How does an antibody grip a protein surface where charged side chains lie among oily ones, across loops and a short helix? Covering the oily groups is favorable, but a charge stripped of water needs a new partner. The target that poses this problem is a ubiquitin Mut7-C domain-containing protein from Anaerolineae.

Target sequence, possibly one domain of the protein: MVEVRVFGALWEHLEPRLELDLERCDVSVADLIARLGIDPAEVGIVTVDGRQSNFDKFVPASCRVCIFPLMSGG

The binder is an antibody Fv, with heavy (VH) and light (VL) variable domains that each carry three binding loops, or CDRs.

Starting design: VH: QVQLVQSGAEVKKPGASVKVSCKASGYTFTDPTMHWVRQAPGQGLEWMGRIKSDDGETKYAPRLQDRVTMTRDTSTSTVYMELSSLRSEDTAVYYCARLAPYEPAYWGQGTTVTVSS VL: DVVMTQSPLSLPVTLGQPASISCKSSQSLEDDIIPILLNWFQQRPGQSPRRLIYWASTLDSGVPDRFSGSGSGTDFTLKISRVEAEDVGVYYCMQPLQVPHTFGQGTRLEIK

This is the structural model for those sequences.
Amino acid sequence: MVEVRVFGALWEHLEPRLELDLERCDVSVADLIARLGIDPAEVGIVTVDGRQSNFDKFVPASCRVCIFPLMSGG
Amino acid sequence: QVQLVQSGAEVKKPGASVKVSCKASGYTFTDPTMHWVRQAPGQGLEWMGRIKSDDGETKYAPRLQDRVTMTRDTSTSTVYMELSSLRSEDTAVYYCARLAPYEPAYWGQGTTVTVSS
Amino acid sequence: DVVMTQSPLSLPVTLGQPASISCKSSQSLEDDIIPILLNWFQQRPGQSPRRLIYWASTLDSGVPDRFSGSGSGTDFTLKISRVEAEDVGVYYCMQPLQVPHTFGQGTRLEIK
Repeated sequence: MVEVRVFGALWEHLEPRLELDLERCDVSVADLIARLGIDPAEVGIVTVDGRQSNFDKFVPASCRVCIFPLMSGG
Repeated sequence: QVQLVQSGAEVKKPGASVKVSCKASGYTFTDPTMHWVRQAPGQGLEWMGRIKSDDGETKYAPRLQDRVTMTRDTSTSTVYMELSSLRSEDTAVYYCARLAPYEPAYWGQGTTVTVSS
Repeated sequence: DVVMTQSPLSLPVTLGQPASISCKSSQSLEDDIIPILLNWFQQRPGQSPRRLIYWASTLDSGVPDRFSGSGSGTDFTLKISRVEAEDVGVYYCMQPLQVPHTFGQGTRLEIK
């Protein structure tokens, strides 16, 4: 099971829980972001089980993905 | 700009092994995944496997799983593909490729491996 | 393994005319929870492959808009609206969803 949590005002109504069987599949963080309708330019940090991830990382079969918005001003 | 530069051509005898390198260079490179694809003369493309450059986790095509090993050296931004117990049908051009969405795809220039007795 | 089947395998085209290449997968690449994972590559004579399209219809950076991709389920199409001389080469579809990732056999596009 993959749990996805999305943070930020533009995304505040998105708390999807994805129950994917990923054992033989290569599904990336970028694929999840695209499926959720999130603009990748607005993404700041993605974590997978609490560790920062880039968009190309393949999603483990059981994990928590957290998506945080880009923070302007640093 | 990102470049993938592969090691040079190899001529091998049946039963030997070959190890091909693929070095990423250019500006900041954070993609953790590198794919290997080969192409026999006059034939199509065959996916061999991929390696995650951050933790080294691999998946291989089942047909090659017993003979292929992919490794990486994060300090030099280099990945390696080693194919053992070479046969004449392993004669091919071997490519490394970075195929992430949202970013341009990059391919190495190819490494010709010739297996002949 | 997911088998990818292209047609035609040889495609002679007159300059300036459209071209269309079909790709069929042995299993659906469509799912409620992921985008359609289907790539198109071009390989010009003597060169490494180049990605044209990912997610079935998304043009890669720097790819001219005369290329387009469409399809769903098991049936996918690459179209070139007006073929130019630089389009000569072999075109491959590829699914990166299931391991092993698999390519179609290739379609050789030639100018007649």

Every structure and binding outcome here comes from computation, not from measurement. Residues are numbered sequentially along each chain, rather than by an antibody scheme.

## Variant 1

Does predicted binding rise with glutamate in place of VL Pro100?

Result: No, it falls. The edit trades a rigid ring in CDR-L3 for a flexible acid, which may loosen the loop. Neither the start nor this variant is placed reliably on the target, so contacts cannot explain the loss. The start remains the best design so far.

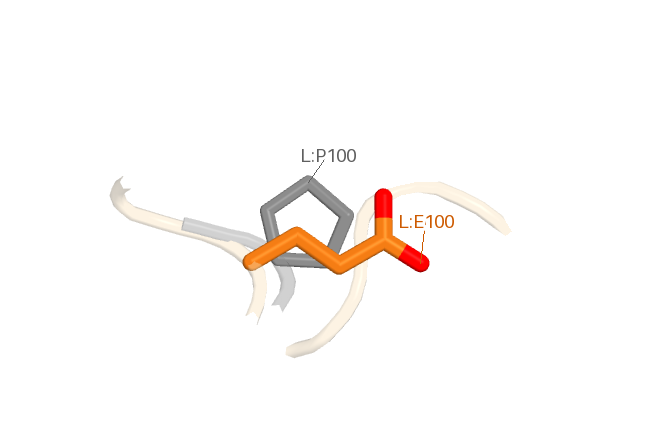
Glutamate in place of VL Pro100, with the old binder overlaid on the new pose: old side chain gray, new orange, and no target residue (blue in other close-ups) near enough to draw. In every panel, a dashed line is a polar contact in that particular model; only those that persist from model to model count as bonds in the text.

## Variant 2

Is the binder predicted to become less sticky with leucine in place of VH Asp31, serine in place of VH Asp54 and phenylalanine in place of VH Tyr102?

Result: Yes, less sticky in the model. CDR-H1 and CDR-H2 each lose a negative charge, and CDR-H3 loses a hydroxyl. With the pose still uncertain, no single edit can be blamed, and none is kept.

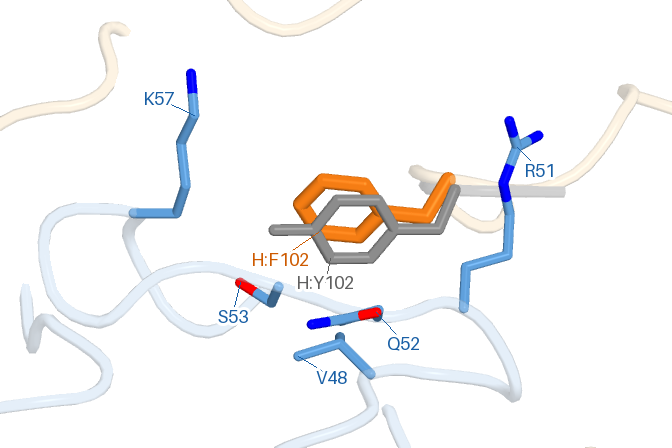
Phenylalanine in place of VH Tyr102 near target Arg51, Gln52 and Lys57, with the old binder overlaid on the new pose.

## Variant 3

What's the likely effect of glutamate in place of VH Asp31, tryptophan in place of VH Arg50 and phenylalanine in place of VL Leu97?

Result: Likely no real change in predicted binding. A longer acid in CDR-H1 and new aromatic rings in CDR-H2 and CDR-L3 still give no dependable complex. The edits are dropped.

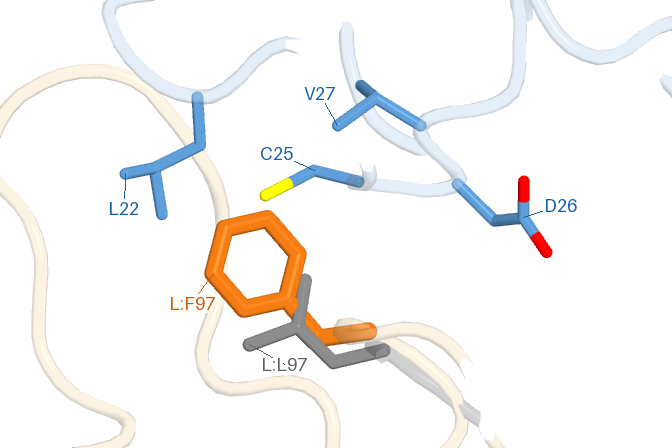
Phenylalanine in place of VL Leu97, with target Leu22, Cys25, Asp26 and Val27.

## Variant 4

Does computed binding rise with leucine in place of VL Asp32, threonine in place of VL Pro96 and valine in place of VL Leu97?

Result: No, it falls. CDR-L1 exchanges a charge for a hydrocarbon, while CDR-L3 gains two side chains that branch close to the backbone. The placement is too doubtful to supply a reason, and the start stands.

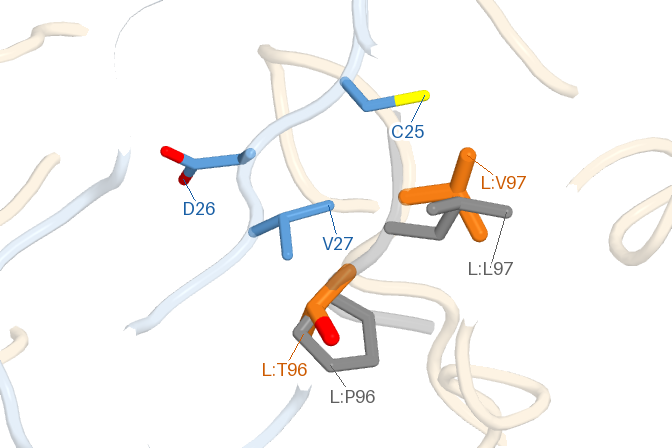
Threonine in place of VL Pro96 and valine in place of VL Leu97, with target Cys25, Asp26 and Val27.

## Variant 5

With lysine in place of VH Asp31, does the modelled binder become less sticky?

Result: Yes, it is predicted to be less sticky. This reverses a charge in CDR-H1, but without a trustworthy pose we cannot say what that charge faces. Aspartate stays.

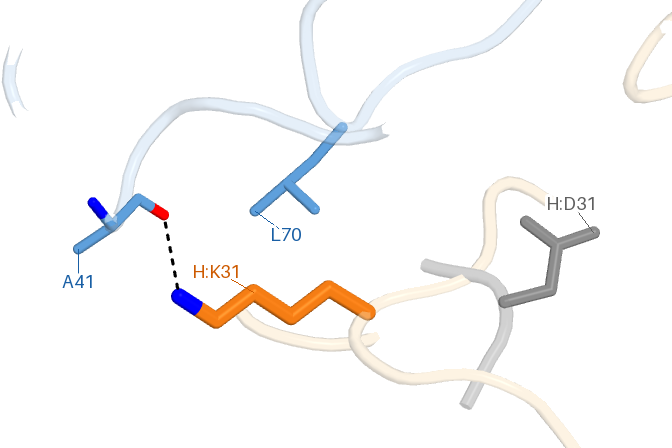
Lysine in place of VH Asp31 near target Ala41 and Leu70, with the old binder overlaid on the new pose.

## Variant 6

What's the likely effect of tyrosine in place of VH Pro32?

Result: Likely a large gain in predicted binding. The complex is now modelled with confidence, and the tyrosine, in CDR-H1, rests against target Asp56. Proline restricts the backbone and has no amide hydrogen to donate, so its removal may matter as much as the new ring. This becomes the best design so far.

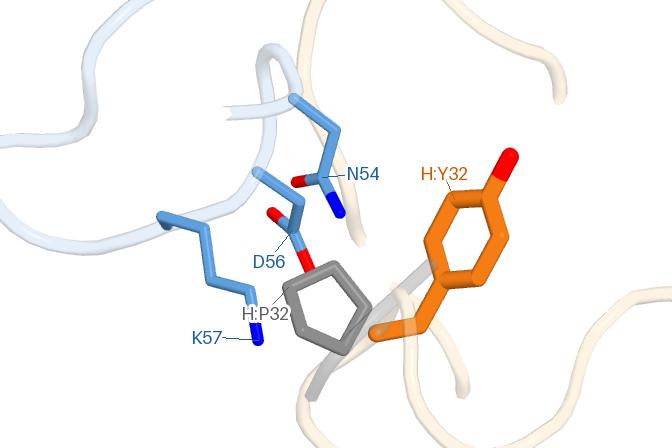
Tyrosine in place of VH Pro32, with target Asn54, Asp56 and Lys57.

## Variant 7

Does predicted binding rise with arginine in place of VH Tyr32?

Result: No, it falls. Arginine lies against target Asp56 as tyrosine does, but forms no salt bridge despite the opposite charge. Nearby, the VH Thr30 backbone loses its hydrogen bond to target Lys57, and VH Asp31 loses both its hydrogen bond and its packing with target Asn54. The cost seems to come from unsettling these neighbors. Tyrosine stays.

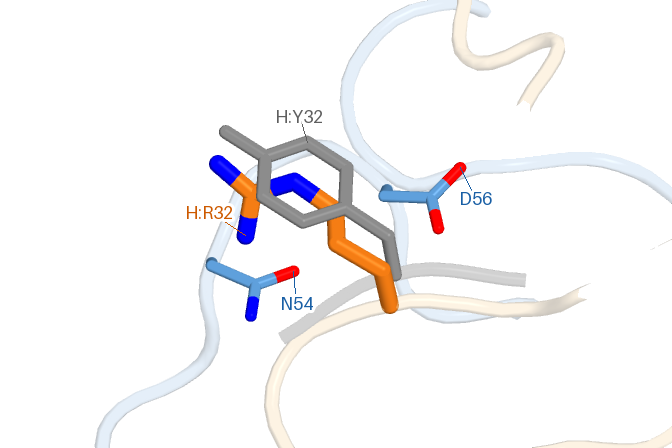
Arginine in place of VH Tyr32, with target Asn54 and Asp56.

## Variant 8

Is the binder expected to become less sticky with aspartate in place of VH Lys52?

Result: No, it is predicted to become far stickier. The CDR-H2 lysine leans on target Phe58, whereas aspartate forms a salt bridge with target Lys57, plausibly a better match for this positive spot.

The pose also shifts. VH Thr33 gains a hydrogen bond to the backbone of target Asp56, VH His35 meets target Phe58, and VH Pro101 meets target Ala30. Lost are the backbone hydrogen bonds from VH Thr30 to target Lys57 and from VL Val99 to target Arg24, along with the packing of VL Trp55 against target Asp31. The edit is carried forward.

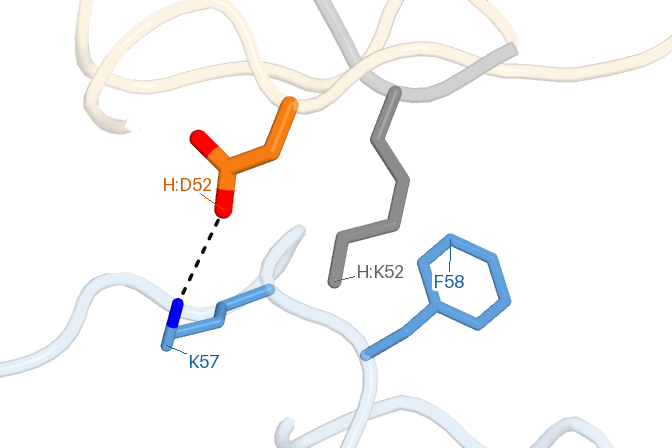
Aspartate in place of VH Lys52, with target Lys57 and Phe58.

## Variant 9

What's the likely effect of serine in place of VH Asp31, arginine in place of VH Thr33 and tyrosine in place of VL His101?

Result: Likely a large loss in computed binding. The binder no longer has a reliable placement. All three original residues make hydrogen bonds: VH Asp31 with target Asn54, VH Thr33 with target Asp56, and VL His101 with target Asp26. The threonine also sits against target Phe58, where arginine may be too bulky, though the effects cannot be separated. None is kept.

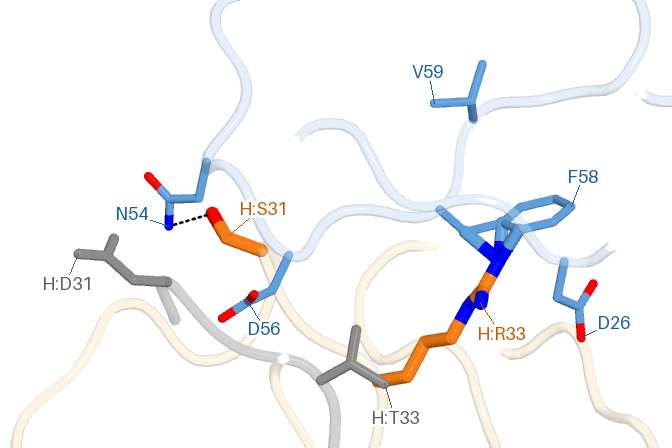
Arginine in place of VH Thr33 and serine in place of VH Asp31, with target Asn54, Asp56 and Phe58.

## Variant 10

Does modelled binding rise with asparagine in place of VL Ile33?

Result: No, it stays about flat. Either CDR-L1 side chain touches target Leu20. The position loses a backbone hydrogen bond to target Arg35, while VL Ile34 gains contact with target Cys25, perhaps an even trade. The best design so far is unchanged.

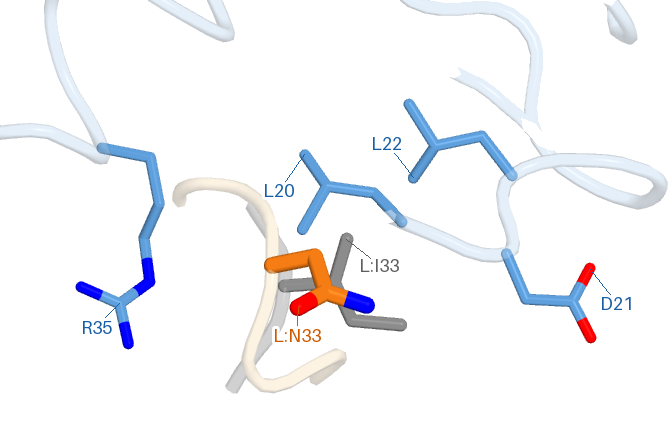
Asparagine in place of VL Ile33, with target Leu20, Asp21, Leu22 and Arg35.

## Variant 11

Does the modelled binder become less sticky with aspartate in place of VH Tyr32, asparagine in place of VH Tyr102 and asparagine in place of VL Asp32?

Result: Yes, far less sticky by prediction. The new aspartate brings a negative charge close to target Asp56. VH Tyr102 covers target Ala30, Pro40 and Phe55, but asparagine only grazes the proline. VL position 32 keeps its backbone hydrogen bond to target Arg35. Repulsion and lost nonpolar packing are both plausible causes, and the variant is set aside.

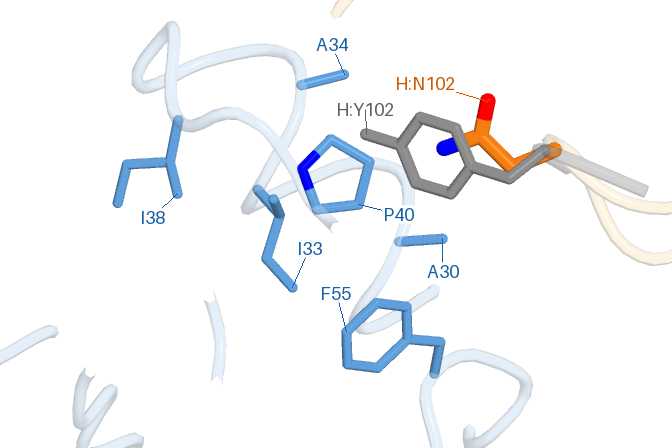
Asparagine in place of VH Tyr102, with target Ala30, Pro40 and Phe55.

## Variant 12

What's the likely effect of methionine in place of VH Thr33, leucine in place of VH Tyr102 and valine in place of VL Trp55?

Result: Likely a large loss in predicted binding. The pose becomes uncertain, so we can read only what is removed. Gone are the threonine hydroxyl that bonds to the backbone of target Asp56, the CDR-H3 aromatic ring, and the CDR-L2 tryptophan that covers target Ala30 and Ala34 while hydrogen bonding to target Asp31. Any of these could matter, and all three originals stay.

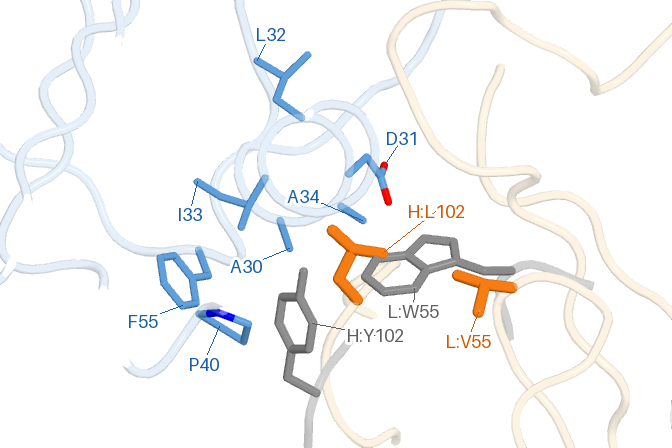
Leucine in place of VH Tyr102 and valine in place of VL Trp55, overlaid on the earlier pose beside target Ala30, Asp31, Ala34 and Pro40.

## Variant 13

Does computed binding rise with tyrosine in place of VH Asp31?

Result: No, it stays roughly level. Tyrosine keeps the packing against target Asn54 but gives up the hydrogen bond, which suggests that this bond is dispensable or that the ring compensates. Aspartate is retained.

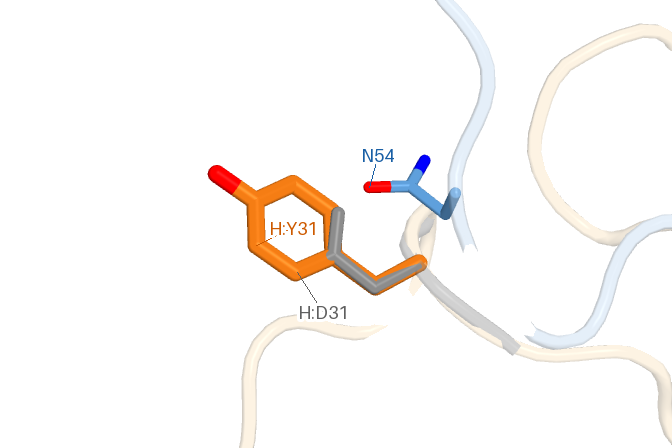
Tyrosine in place of VH Asp31, with target Asn54.

## Variant 14

Is the binder predicted to become less sticky with phenylalanine in place of VH Tyr102, asparagine in place of VL Ile33 and arginine in place of VL Pro96?

Result: No, it becomes stickier in the model. Phenylalanine keeps target Ala30 and Pro40, leaves Phe55, and reaches Ile33 and Ala34 on the target helix, a nonpolar patch suited to a ring without a hydroxyl. In CDR-L3, proline only brushes target Asp26, whereas arginine forms a salt bridge with target Asp31.

The asparagine repeats the contact changes of variant 10, where it is neutral alone. The gain therefore probably comes from phenylalanine, arginine or both. All three edits enter the best design so far.

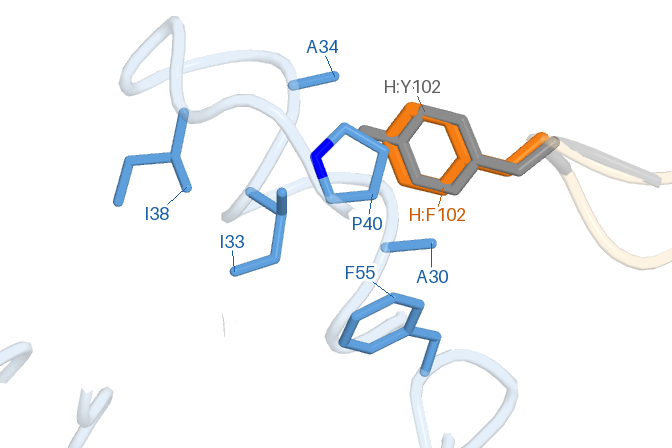
Phenylalanine in place of VH Tyr102, with target Ala30, Ile33, Ala34, Pro40 and Phe55.

## Variant 15

What's the likely effect of asparagine in place of VH Tyr32?

Result: Likely no real change in computed binding. Asparagine stays against target Asp56 and adds a hydrogen bond to it. The VH Thr30 backbone bonds to target Asn54 and VH Asp54 pairs with target Arg51, but VH Glu103 comes near the like charge of target Asp56, possibly cancelling these gains. A ring appears unnecessary here, though tyrosine is kept.

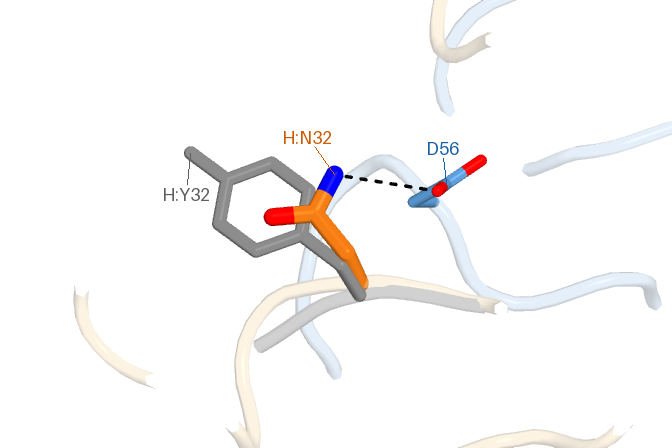
Asparagine in place of VH Tyr32, with target Asp56.

## Variant 16

Does predicted binding rise with glutamate in place of VH Tyr32, leucine in place of VH Ala100 and isoleucine in place of VL Arg96?

Result: No, it falls steeply. Glutamate hardly reaches target Asp56, another acid, and isoleucine cannot maintain the salt bridge to target Asp31. The CDR-H3 leucine keeps alanine's contact with target Asp56 and adds target Phe55. Other VH contacts form with target Asp56 and Phe58, but VH Phe102 loses target Ala34, and CDR-L1 loses target Leu20 and Cys25. The blame cannot be divided among the edits, and all are dropped.

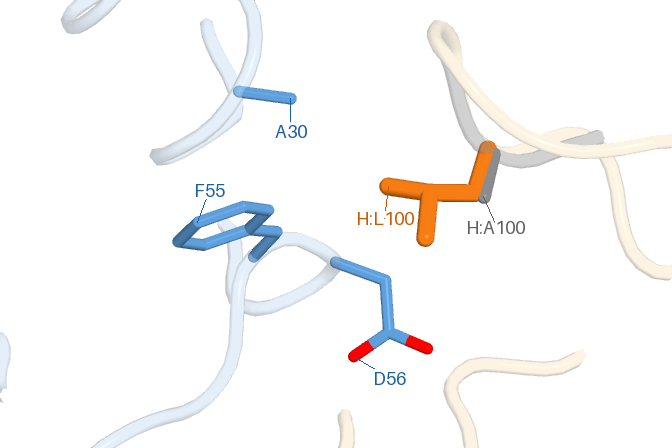
Leucine in place of VH Ala100, with target Ala30, Phe55 and Asp56.

## Variant 17

With isoleucine in place of VH Phe102, is the binder expected to become less sticky?

Result: Yes, it is predicted to be less sticky. Isoleucine touches target Ala30, Pro40 and Phe55 but misses target Ile33 and Ala34. VH Thr33 loses its bond to the backbone of target Asp56, while CDR-L1 trades target Leu20 and Cys25 for packing and a salt bridge with target Arg35. Both side chains are oily, so the ring's shape and reach probably matter. Phenylalanine stays.

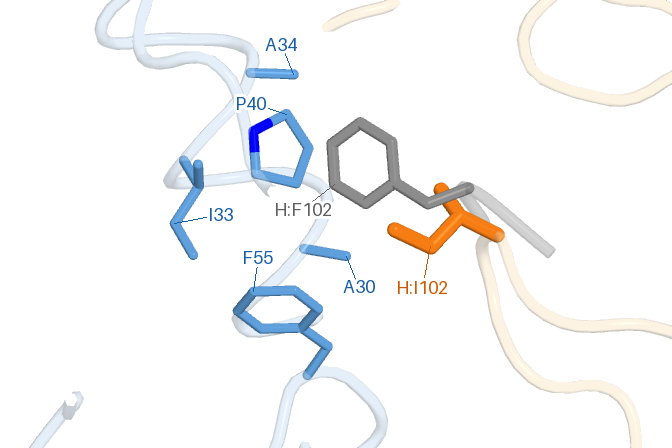
Isoleucine in place of VH Phe102, with target Ala30, Ile33, Ala34, Pro40 and Phe55.

## What this target wants

Variant 14 is the best overall, with a confidently modelled interface and far better predicted binding than the start. The edits it carries are VH Tyr32, Asp52 and Phe102, and VL Asn33 and Arg96.

Final design: VH: QVQLVQSGAEVKKPGASVKVSCKASGYTFTDYTMHWVRQAPGQGLEWMGRIDSDDGETKYAPRLQDRVTMTRDTSTSTVYMELSSLRSEDTAVYYCARLAPFEPAYWGQGTTVTVSS VL: DVVMTQSPLSLPVTLGQPASISCKSSQSLEDDNIPILLNWFQQRPGQSPRRLIYWASTLDSGVPDRFSGSGSGTDFTLKISRVEAEDVGVYYCMQRLQVPHTFGQGTRLEIK

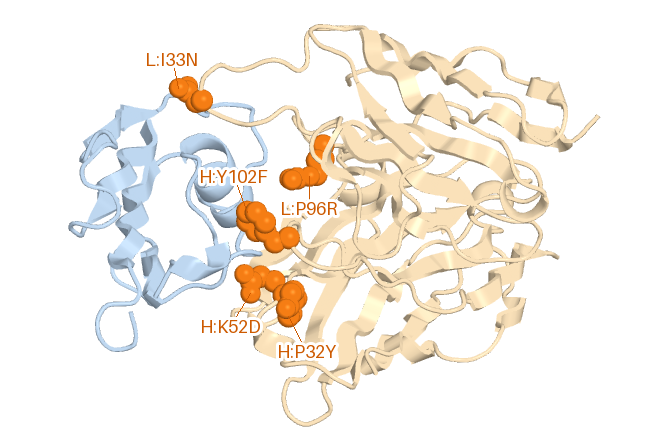
The final complex, with the target pale blue, the binder pale orange and side chains that differ from the start as orange spheres.

Along the target loop from Asn54 to Phe58, the predictions favor an uncharged tyrosine or asparagine at VH position 32 and an acid at VH position 52, which joins VH Asp55 and Glu57 around target Lys57. VH Thr33 hydrogen bonds with target Asp56 and, with VH His35 and Arg50, lies against target Phe58.

On the target helix, they favor aromatic cover from VH Phe102, alongside VL Trp55, with VL Arg96 answering the charge of target Asp31. Target Asp26 is met by VH Arg50, VL His101 and the VL Leu97 backbone. Of these, only the phenylalanine is tested by a single edit.

The predictions disfavor proline or arginine at VH position 32, lysine at VH position 52 and isoleucine at VH position 102. Combined edits also argue, less firmly, against an acid facing target Asp56, a long side chain at VH position 33, and giving up the rings or the salt bridge on the helix.